# A nanobody against a Caulobacter ester cyclase

The target is an ester cyclase from Caulobacter, possibly a single domain of the full protein. Its site is a helical face with loops on either side.

Target sequence: MSSDAAHEFIRRFTDFINSGDPKLAPELVSTDAIFHAPGTPAPLSGPDGYLELLAMLRSAFSDVRWVLEEAVAEGDKIAARFGMSGTNDGSFMGAPPTGKAFQVTSMAFYKLSGGKIVEERGLPDMLSILQQIGLVPQPS

Starting nanobody (VHH): QVQLVESGGGLVQPGGRLRLSCAASGFSESFLLMQWYRQSPGTERELVAAIYLFSGRTDYGDSVKGRFTISRDNAKTTVYLEMNSLKPEDTATYYCSAFDYGNRYWGRGTQVTVSS

This is the structural model for those sequences.
């Protein structure tokens, strides 16, 4: 995949994850796709699994948003860095909402096949999210 | 206009059981997630249970795990909360919530009171 094609794909994918439009999921995510994210008890799969992951995040952070900051591509892989933000207005990890906002970095590797994602390994700055929304003490 | 209507609340003794229902209507798209929250006076709303309507996956708050069960009907328009082994600390207004592709909807709530 060319660098221009990879950047176009990841821009379109970023628009999808910010909208959660169910019609876009099968266009961008393979039926065989697997998603590896910290804090989930088992990998989710396919377009519907991805939509449920987004619903889980939006239930805790109704205004959650990703801003693509950087992407690099080689072969069938894209590495992307996002600014990620939200406000804790729903339960997260079993804790009641705190009403506090966060702004962190999130990174992910994507593997593509046939113009669709077949694998994602994401790593948001989870400790910083938890500290900023008040579920974990900030270091002094 | 989306409406969520809770029912099944009431007064019950400690150790008792109740079944709450939340019926959804007036929506044009399927919900992805339905939840039960509860709130006592002077406290914040607390997640009790959640069900993901495509996969059927469920989550529970720590204080109710093993005692409460969330389920759904086949049409995915009604969710239930089976509440067993009720305790005085379960006394609260219970709210149904539903989530679609960017909107969260709330019901008016139903009161559950656990008292001897």
């Amino acid at each position: 995949m060319s660098s221009d094609a990879a950047h176009e794909f990841i821009r379109r994918f970023t628009d999808f994850i910010n909208s959660g439009d169910p019609k876009l999921a099968p266009e961008l995510v393979s039926t065989d796709a697997i998603f590896h994210a910290p804090g989930t008890p088992a990998p989710l799969s396919g377009p519907d699994g991805y939509l449920e992951l987004l619903a889980m995040l939006r239930s805790a952070f109704s205004d959650v948003r990703w801003v693509l900051e950087e992407a690099v591509a080689e072969g069938d892989k894209i590495a992307a860095r996002f600014g990620m933000s939200g406000t804790n207005d729903g339960s997260f990890m079993g804790a009641p909402p705190t009403g506090k906002a966060f702004q962190v970095t999130s990174m992910a590797f994507y593997k593509l096949s046939g113009g669709k994602i077949v694998e994602e390994r994401g790593l948001p700055d989870m400790l910083s999210i938890l500290q900023q929304i008040g579920l974990v003490p900030q270091p002094s | 206009q989306v409406q969520l209507v809770e029912s099944g609340g009431g007064l019950v003794q400690p150790g008792g059981r109740l079944r709450l229902s939340c019926a959804a209507s007036g929506f044009s798209e399927s919900f992805l997630l339905m939840q039960w929250y509860r709130q006592s006076p002077g406290t914040e709303r607390e997640l009790v249970a959640a069900i993901y309507l495509f996969s059927g996956r469920t989550d529970y708050g720590d204080s109710v795990k093993g005692r409460f069960t969330i389920s759904r009907d086949n049409a995915k328009t009604t969710v239930y909360l089976e509440m067993n082994s009720l305790k005085p600390e379960d006394t609260a207004t219970y709210y149904c919530s539903a989530f679609d592709y960017g909107n969260r909807y709330w019901g008016r709530g139903t009161q559950v009171t656990v008292s001897s």

Numbering runs sequentially along each chain. The nanobody starts out against the target's Asp48 to Ser59 helix, and also reaches target Gly20, Pro22 and Ser91. All structures and binding outcomes here are computed predictions, and none has been measured in an assay.

## CDR1, CDR2 and the helical face

The first mutant has phenylalanine in place of Leu53, a CDR2 residue that only grazes target Glu52. Predicted affinity increases, and the replacement is kept. Phe53 makes no more contact than leucine did, but its neighbor Phe54 now packs on target Gly49, so the benefit may be indirect.

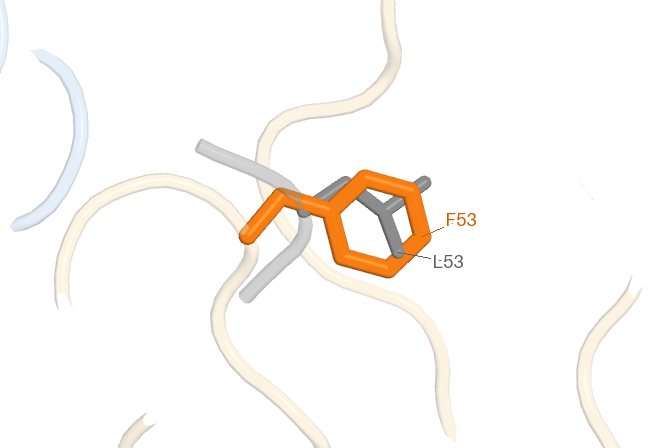
Phenylalanine in place of Leu53, with no target residue close enough to draw; close-ups show old side chains in gray, new ones in orange and target residues in blue. The close-ups each come from a single predicted structure, whose polar contacts are dashed; the description keeps to bonds found in a majority of the models.

Next come phenylalanine in place of Tyr52, which packs on target Glu52 and Met56, and alanine in place of CDR3's Gly102, which has no steady contact. This mutant scores above the best design so far, and both replacements stay. Phe52 keeps the same partners, suggesting the hydroxyl is dispensable, while Ala102 brushes target Ser19. Either could account for the gain.

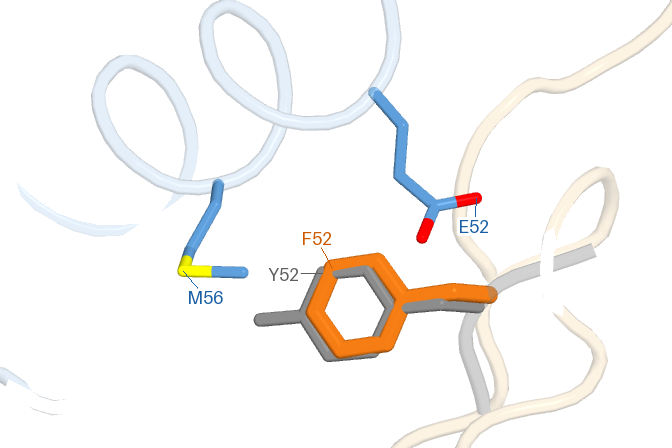
Phenylalanine in place of Tyr52, beside target Glu52 and Met56.

Glutamine in place of Leu33 is paired with leucine in place of Arg104. Leu33, in CDR1, lightly touches target Ala55 and Ser59. Arg104, in CDR3, packs on Ser59 and hydrogen bonds to the target backbone there and at Asp89. The mutant is expected to be a much weaker binder and is dropped. It has no reliable pose, so neither replacement can be singled out.

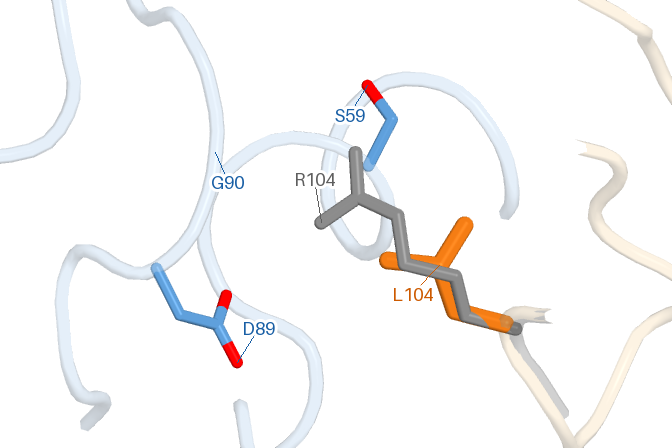
Leucine in place of Arg104, overlaid on the earlier pose near target Ser59, Asp89 and Gly90.

The following mutant has aspartate in place of Ser28, alanine in place of Leu32 and tyrosine in place of Asp100. Only Leu32 has steady contacts beforehand, with target Leu51 and Ala55. Predicted affinity rises, and all three carry forward. Ala32 just skims the helix, and Asp28 and Tyr100 make no steady contact. Elsewhere, Leu33 settles on target Ala55 and Tyr101 engages target Asp21, while framework Tyr37 lets go of target Ser91. The smaller residue at 32 may let the binder reseat, though it is not tested alone.

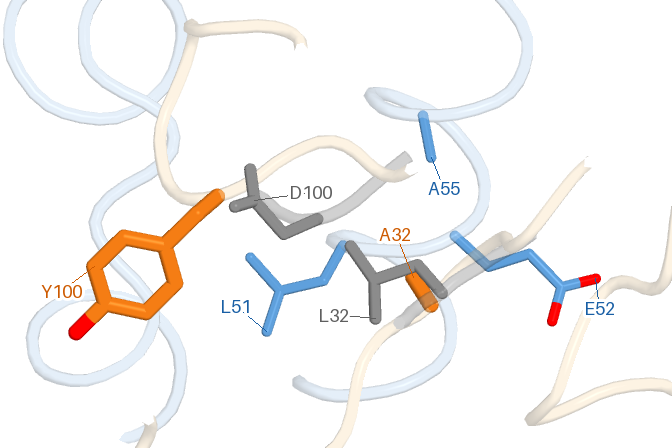
Alanine in place of Leu32 and tyrosine in place of Asp100, with target Leu51, Glu52 and Ala55.

Then comes leucine in place of Phe54, which packs on target Leu44, Asp48, Gly49 and Glu52 and hydrogen bonds to Glu52 through its backbone. The mutant scores far below the best design so far, so Phe54 stays. Leucine reaches Asp48, Leu51 and Glu52 but loses the other contacts, including the hydrogen bond. A flat ring probably covers this surface better than a branched side chain.

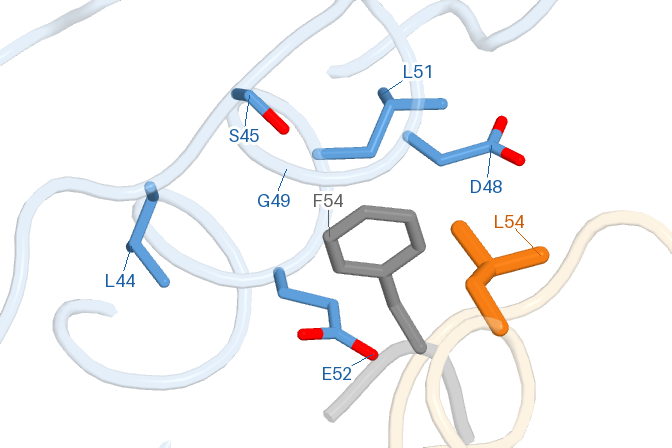
Leucine in place of Phe54, among target Leu44, Asp48, Gly49, Leu51 and Glu52.

## CDR3 and the edges of the site

In CDR3, leucine in place of Phe99 comes with glutamine in place of Ala102. Phe99 packs on target Arg58, Ser59 and Ser62. Ala102 now packs on target Ser19 and Arg58 and shares a backbone hydrogen bond with Ser19. Predicted affinity decreases sharply, and neither is kept. Leu99 loses Ser59, and Gln102 trades alanine's contacts for a hydrogen bond to the backbone of target Asn18. Phe54 also loses its hydrogen bond, suggesting that the disturbance spreads to CDR2.

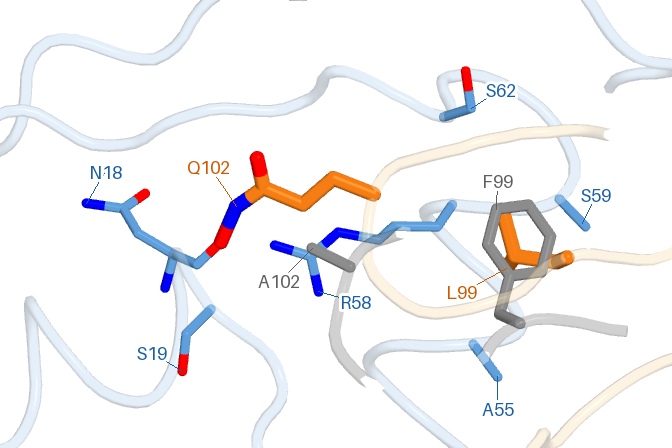
Glutamine in place of Ala102 and leucine in place of Phe99, near target Asn18, Ser19, Arg58, Ser59 and Ser62.

Another mutant has glycine in place of Glu29, which packs on target Pro22, and restores leucine in place of Phe53, which still only grazes target Glu52. It is expected to be a stronger binder and becomes the best design so far. Gly29 has no steady contact and Leu53 still just grazes. Ala32 and Phe54 both gain packing on target Leu51, with Phe54 leaving Gly49. A more flexible CDR1 might help, but evidently phenylalanine is not essential at 53.

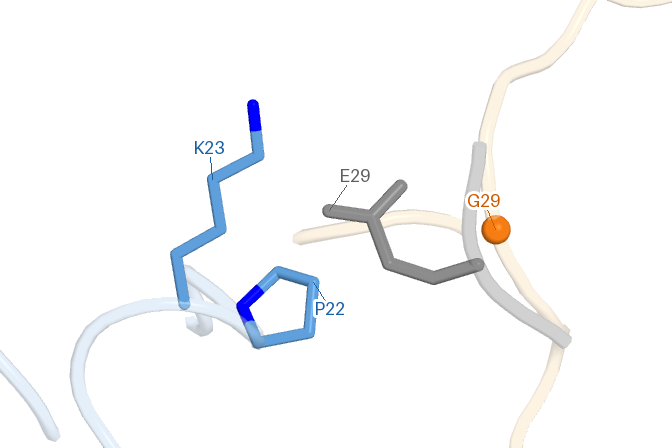
Glycine in place of Glu29, near target Pro22 and Lys23.

Glycine in place of Tyr101 removes a ring that packs on target Asp21 and Pro22 and hydrogen bonds to Asp21. Predicted affinity is about unchanged, and tyrosine stays. Gly101 makes only faint contacts, but Tyr100 takes over Pro22, which may compensate.

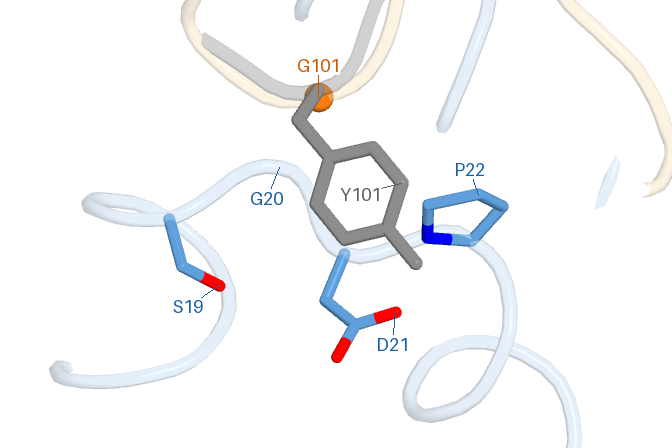
Glycine in place of Tyr101, beside target Ser19, Gly20, Asp21 and Pro22.

The next mutant has tyrosine in place of Leu33, aspartate in place of Phe54 and lysine in place of Tyr101. The old residues touch, respectively, target Ala55; Asp48, Leu51 and Glu52; and Asp21 and Pro22. It scores far lower and is discarded. No dependable pose emerges. Aspartate beside the target's acidic Asp48 and Glu52 is a plausible culprit, although the other replacements may contribute.

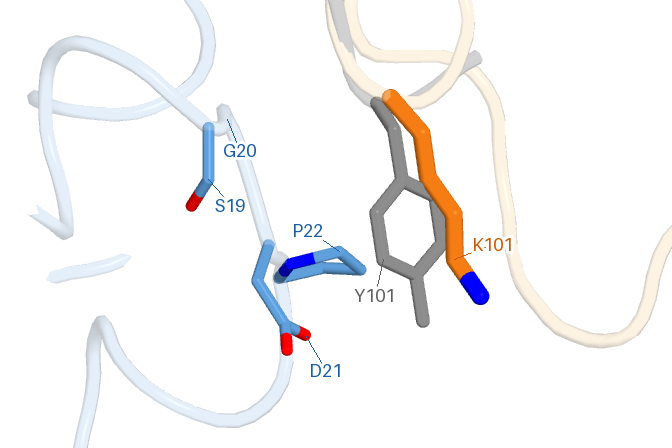
Lysine in place of Tyr101, overlaid on the earlier pose near target Ser19 through Pro22.

Leucine in place of Arg104 returns, this time alone. The arginine currently hydrogen bonds to the backbone of target Ser59. Predicted affinity falls steeply, so arginine is retained. Leu104 makes no steady contact, probably being too short and nonpolar for this edge. This replacement could by itself explain the earlier drop with Gln33.

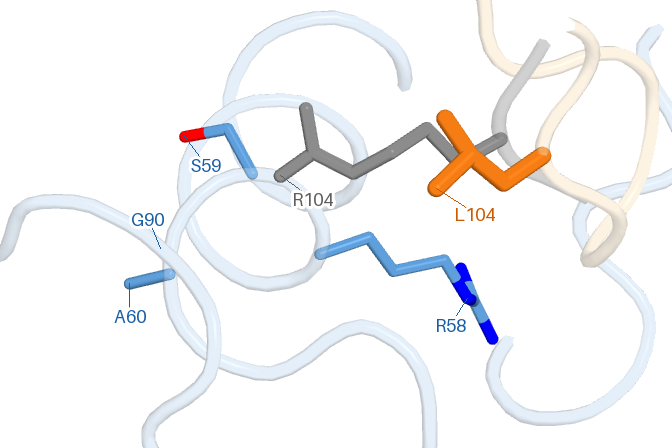
Leucine in place of Arg104, near target Arg58, Ser59, Ala60 and Gly90.

Threonine in place of Ser30, which has no steady contact, accompanies glycine in place of Tyr101, the partner of target Asp21 and Pro22. The mutant scores about level with the best design so far and is not adopted. Thr30 stays off the target, and Tyr100 again covers Pro22.

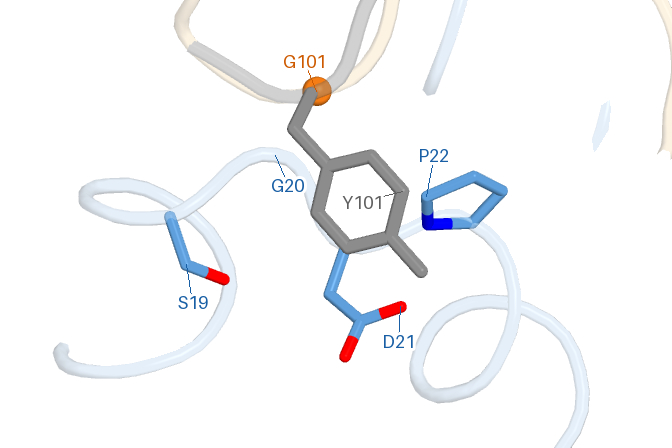
Glycine in place of Tyr101, with target Ser19 through Pro22.

## The helix and its neighboring loop

Arginine in place of Phe52 and asparagine in place of Phe99 remove the rings packing on target Glu52 and Met56, and on Arg58 and Ser59, respectively. A far weaker binder is predicted, so both rings stay. The pose shifts: Arg52 packs on target Asp48 and forms a salt bridge with Glu52, while Asn99 scarcely touches Ala55. Phe54 loses its hydrogen bond, and framework Leu47 leaves target Ser91. The new charge pair apparently cannot repay the lost packing.

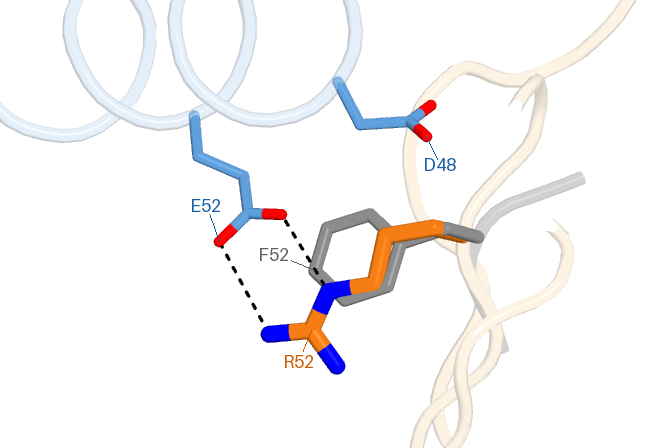
Arginine in place of Phe52, with the old binder overlaid on the new pose near target Asp48 and Glu52.

Lysine in place of Leu33, which rests on target Ala55, comes with leucine in place of Phe52, which rests on target Glu52 and Met56. Predicted affinity decreases greatly, and both are set aside. The pose is too uncertain to interpret, but a charge against alanine and the loss of a ring could each be costly.

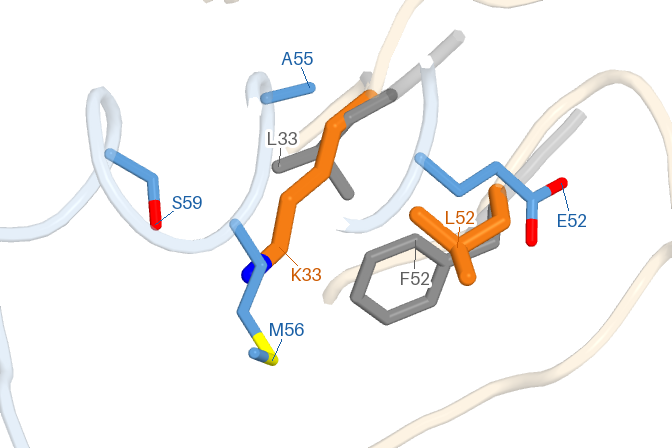
Lysine in place of Leu33 and leucine in place of Phe52, overlaid on the earlier pose with target Glu52, Ala55, Met56 and Ser59.

Arginine in place of Tyr101 and lysine in place of Arg104 alter the contacts with target Asp21 and Pro22 and with the Ser59 backbone, respectively. This mutant scores below the best design so far and is dropped. Arg101 packs on target Gly20 and Asp21 and forms a salt bridge with the latter, but Lys104 only brushes Ser59 and Asp89. Positive charge alone may be insufficient at 104, though Arg101 could share the blame.

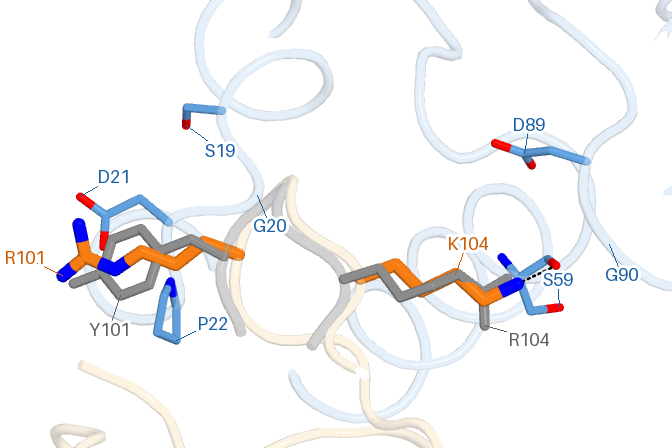
Arginine in place of Tyr101 and lysine in place of Arg104, near target Gly20, Asp21, Ser59 and Asp89.

Proline in place of Phe31, which has no steady contact, is combined with glycine in place of Tyr101, still against target Asp21 and Pro22. Predicted affinity increases, and both are kept. Pro31 stays off the target, but Asp28 gains a salt bridge with target Lys23, and Tyr100 packs on Pro22. Ala102 leaves target Arg58, and Arg104 loses its Ser59 hydrogen bond, so that bond is unlikely to be arginine's whole value. Because Gly101 alone is neutral, the gain points to proline, perhaps through reshaping CDR1.

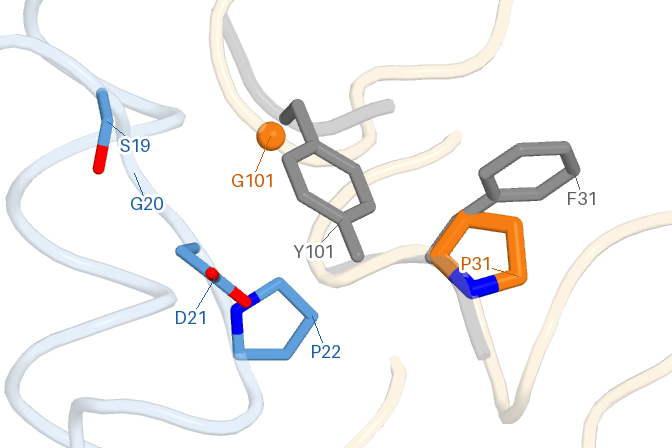
Glycine in place of Tyr101 and proline in place of Phe31, with target Ser19 through Pro22.

## What this target wants

That last mutant is the best overall, with a confidently modelled interface and a predicted affinity far above the starting design's.

Final sequence: QVQLVESGGGLVQPGGRLRLSCAASGFDGSPALMQWYRQSPGTERELVAAIFLFSGRTDYGDSVKGRFTISRDNAKTTVYLEMNSLKPEDTATYYCSAFYGANRYWGRGTQVTVSS

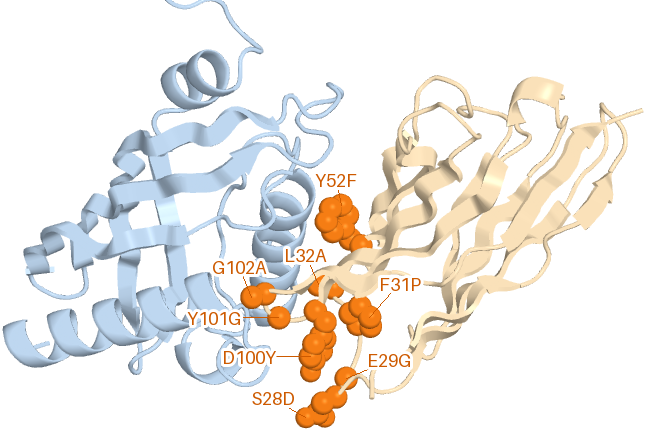
The final complex, with the target in pale blue, the binder in pale orange and side chains that differ from the start as orange spheres.

The predictions favor aromatic rings along the target helix: binder Phe54 on Asp48, Leu51 and Glu52, Phe52 on Glu52 and Met56, and Phe99 on Arg58 and Ser59. Only Phe54 is tested alone. Hydrogen bonds from binder Ser55 and the Phe54 backbone satisfy target Glu52.

Around that core, the favored design has a small residue at binder position 32, leucine at 33 against target Ala55, and alanine at 102 against target Ser19. Binder Tyr100 covers target Pro22, Asp28 pairs with Lys23, and Leu47 rests on Ser91. Proline appears useful at binder position 31, and 101 tolerates glycine.

The predictions argue against leucine at binder positions 54 and 104 and, less directly, against any of the tested alternatives to Leu33. Above all, avoid trading the core rings for smaller or charged side chains, even when a salt bridge is on offer.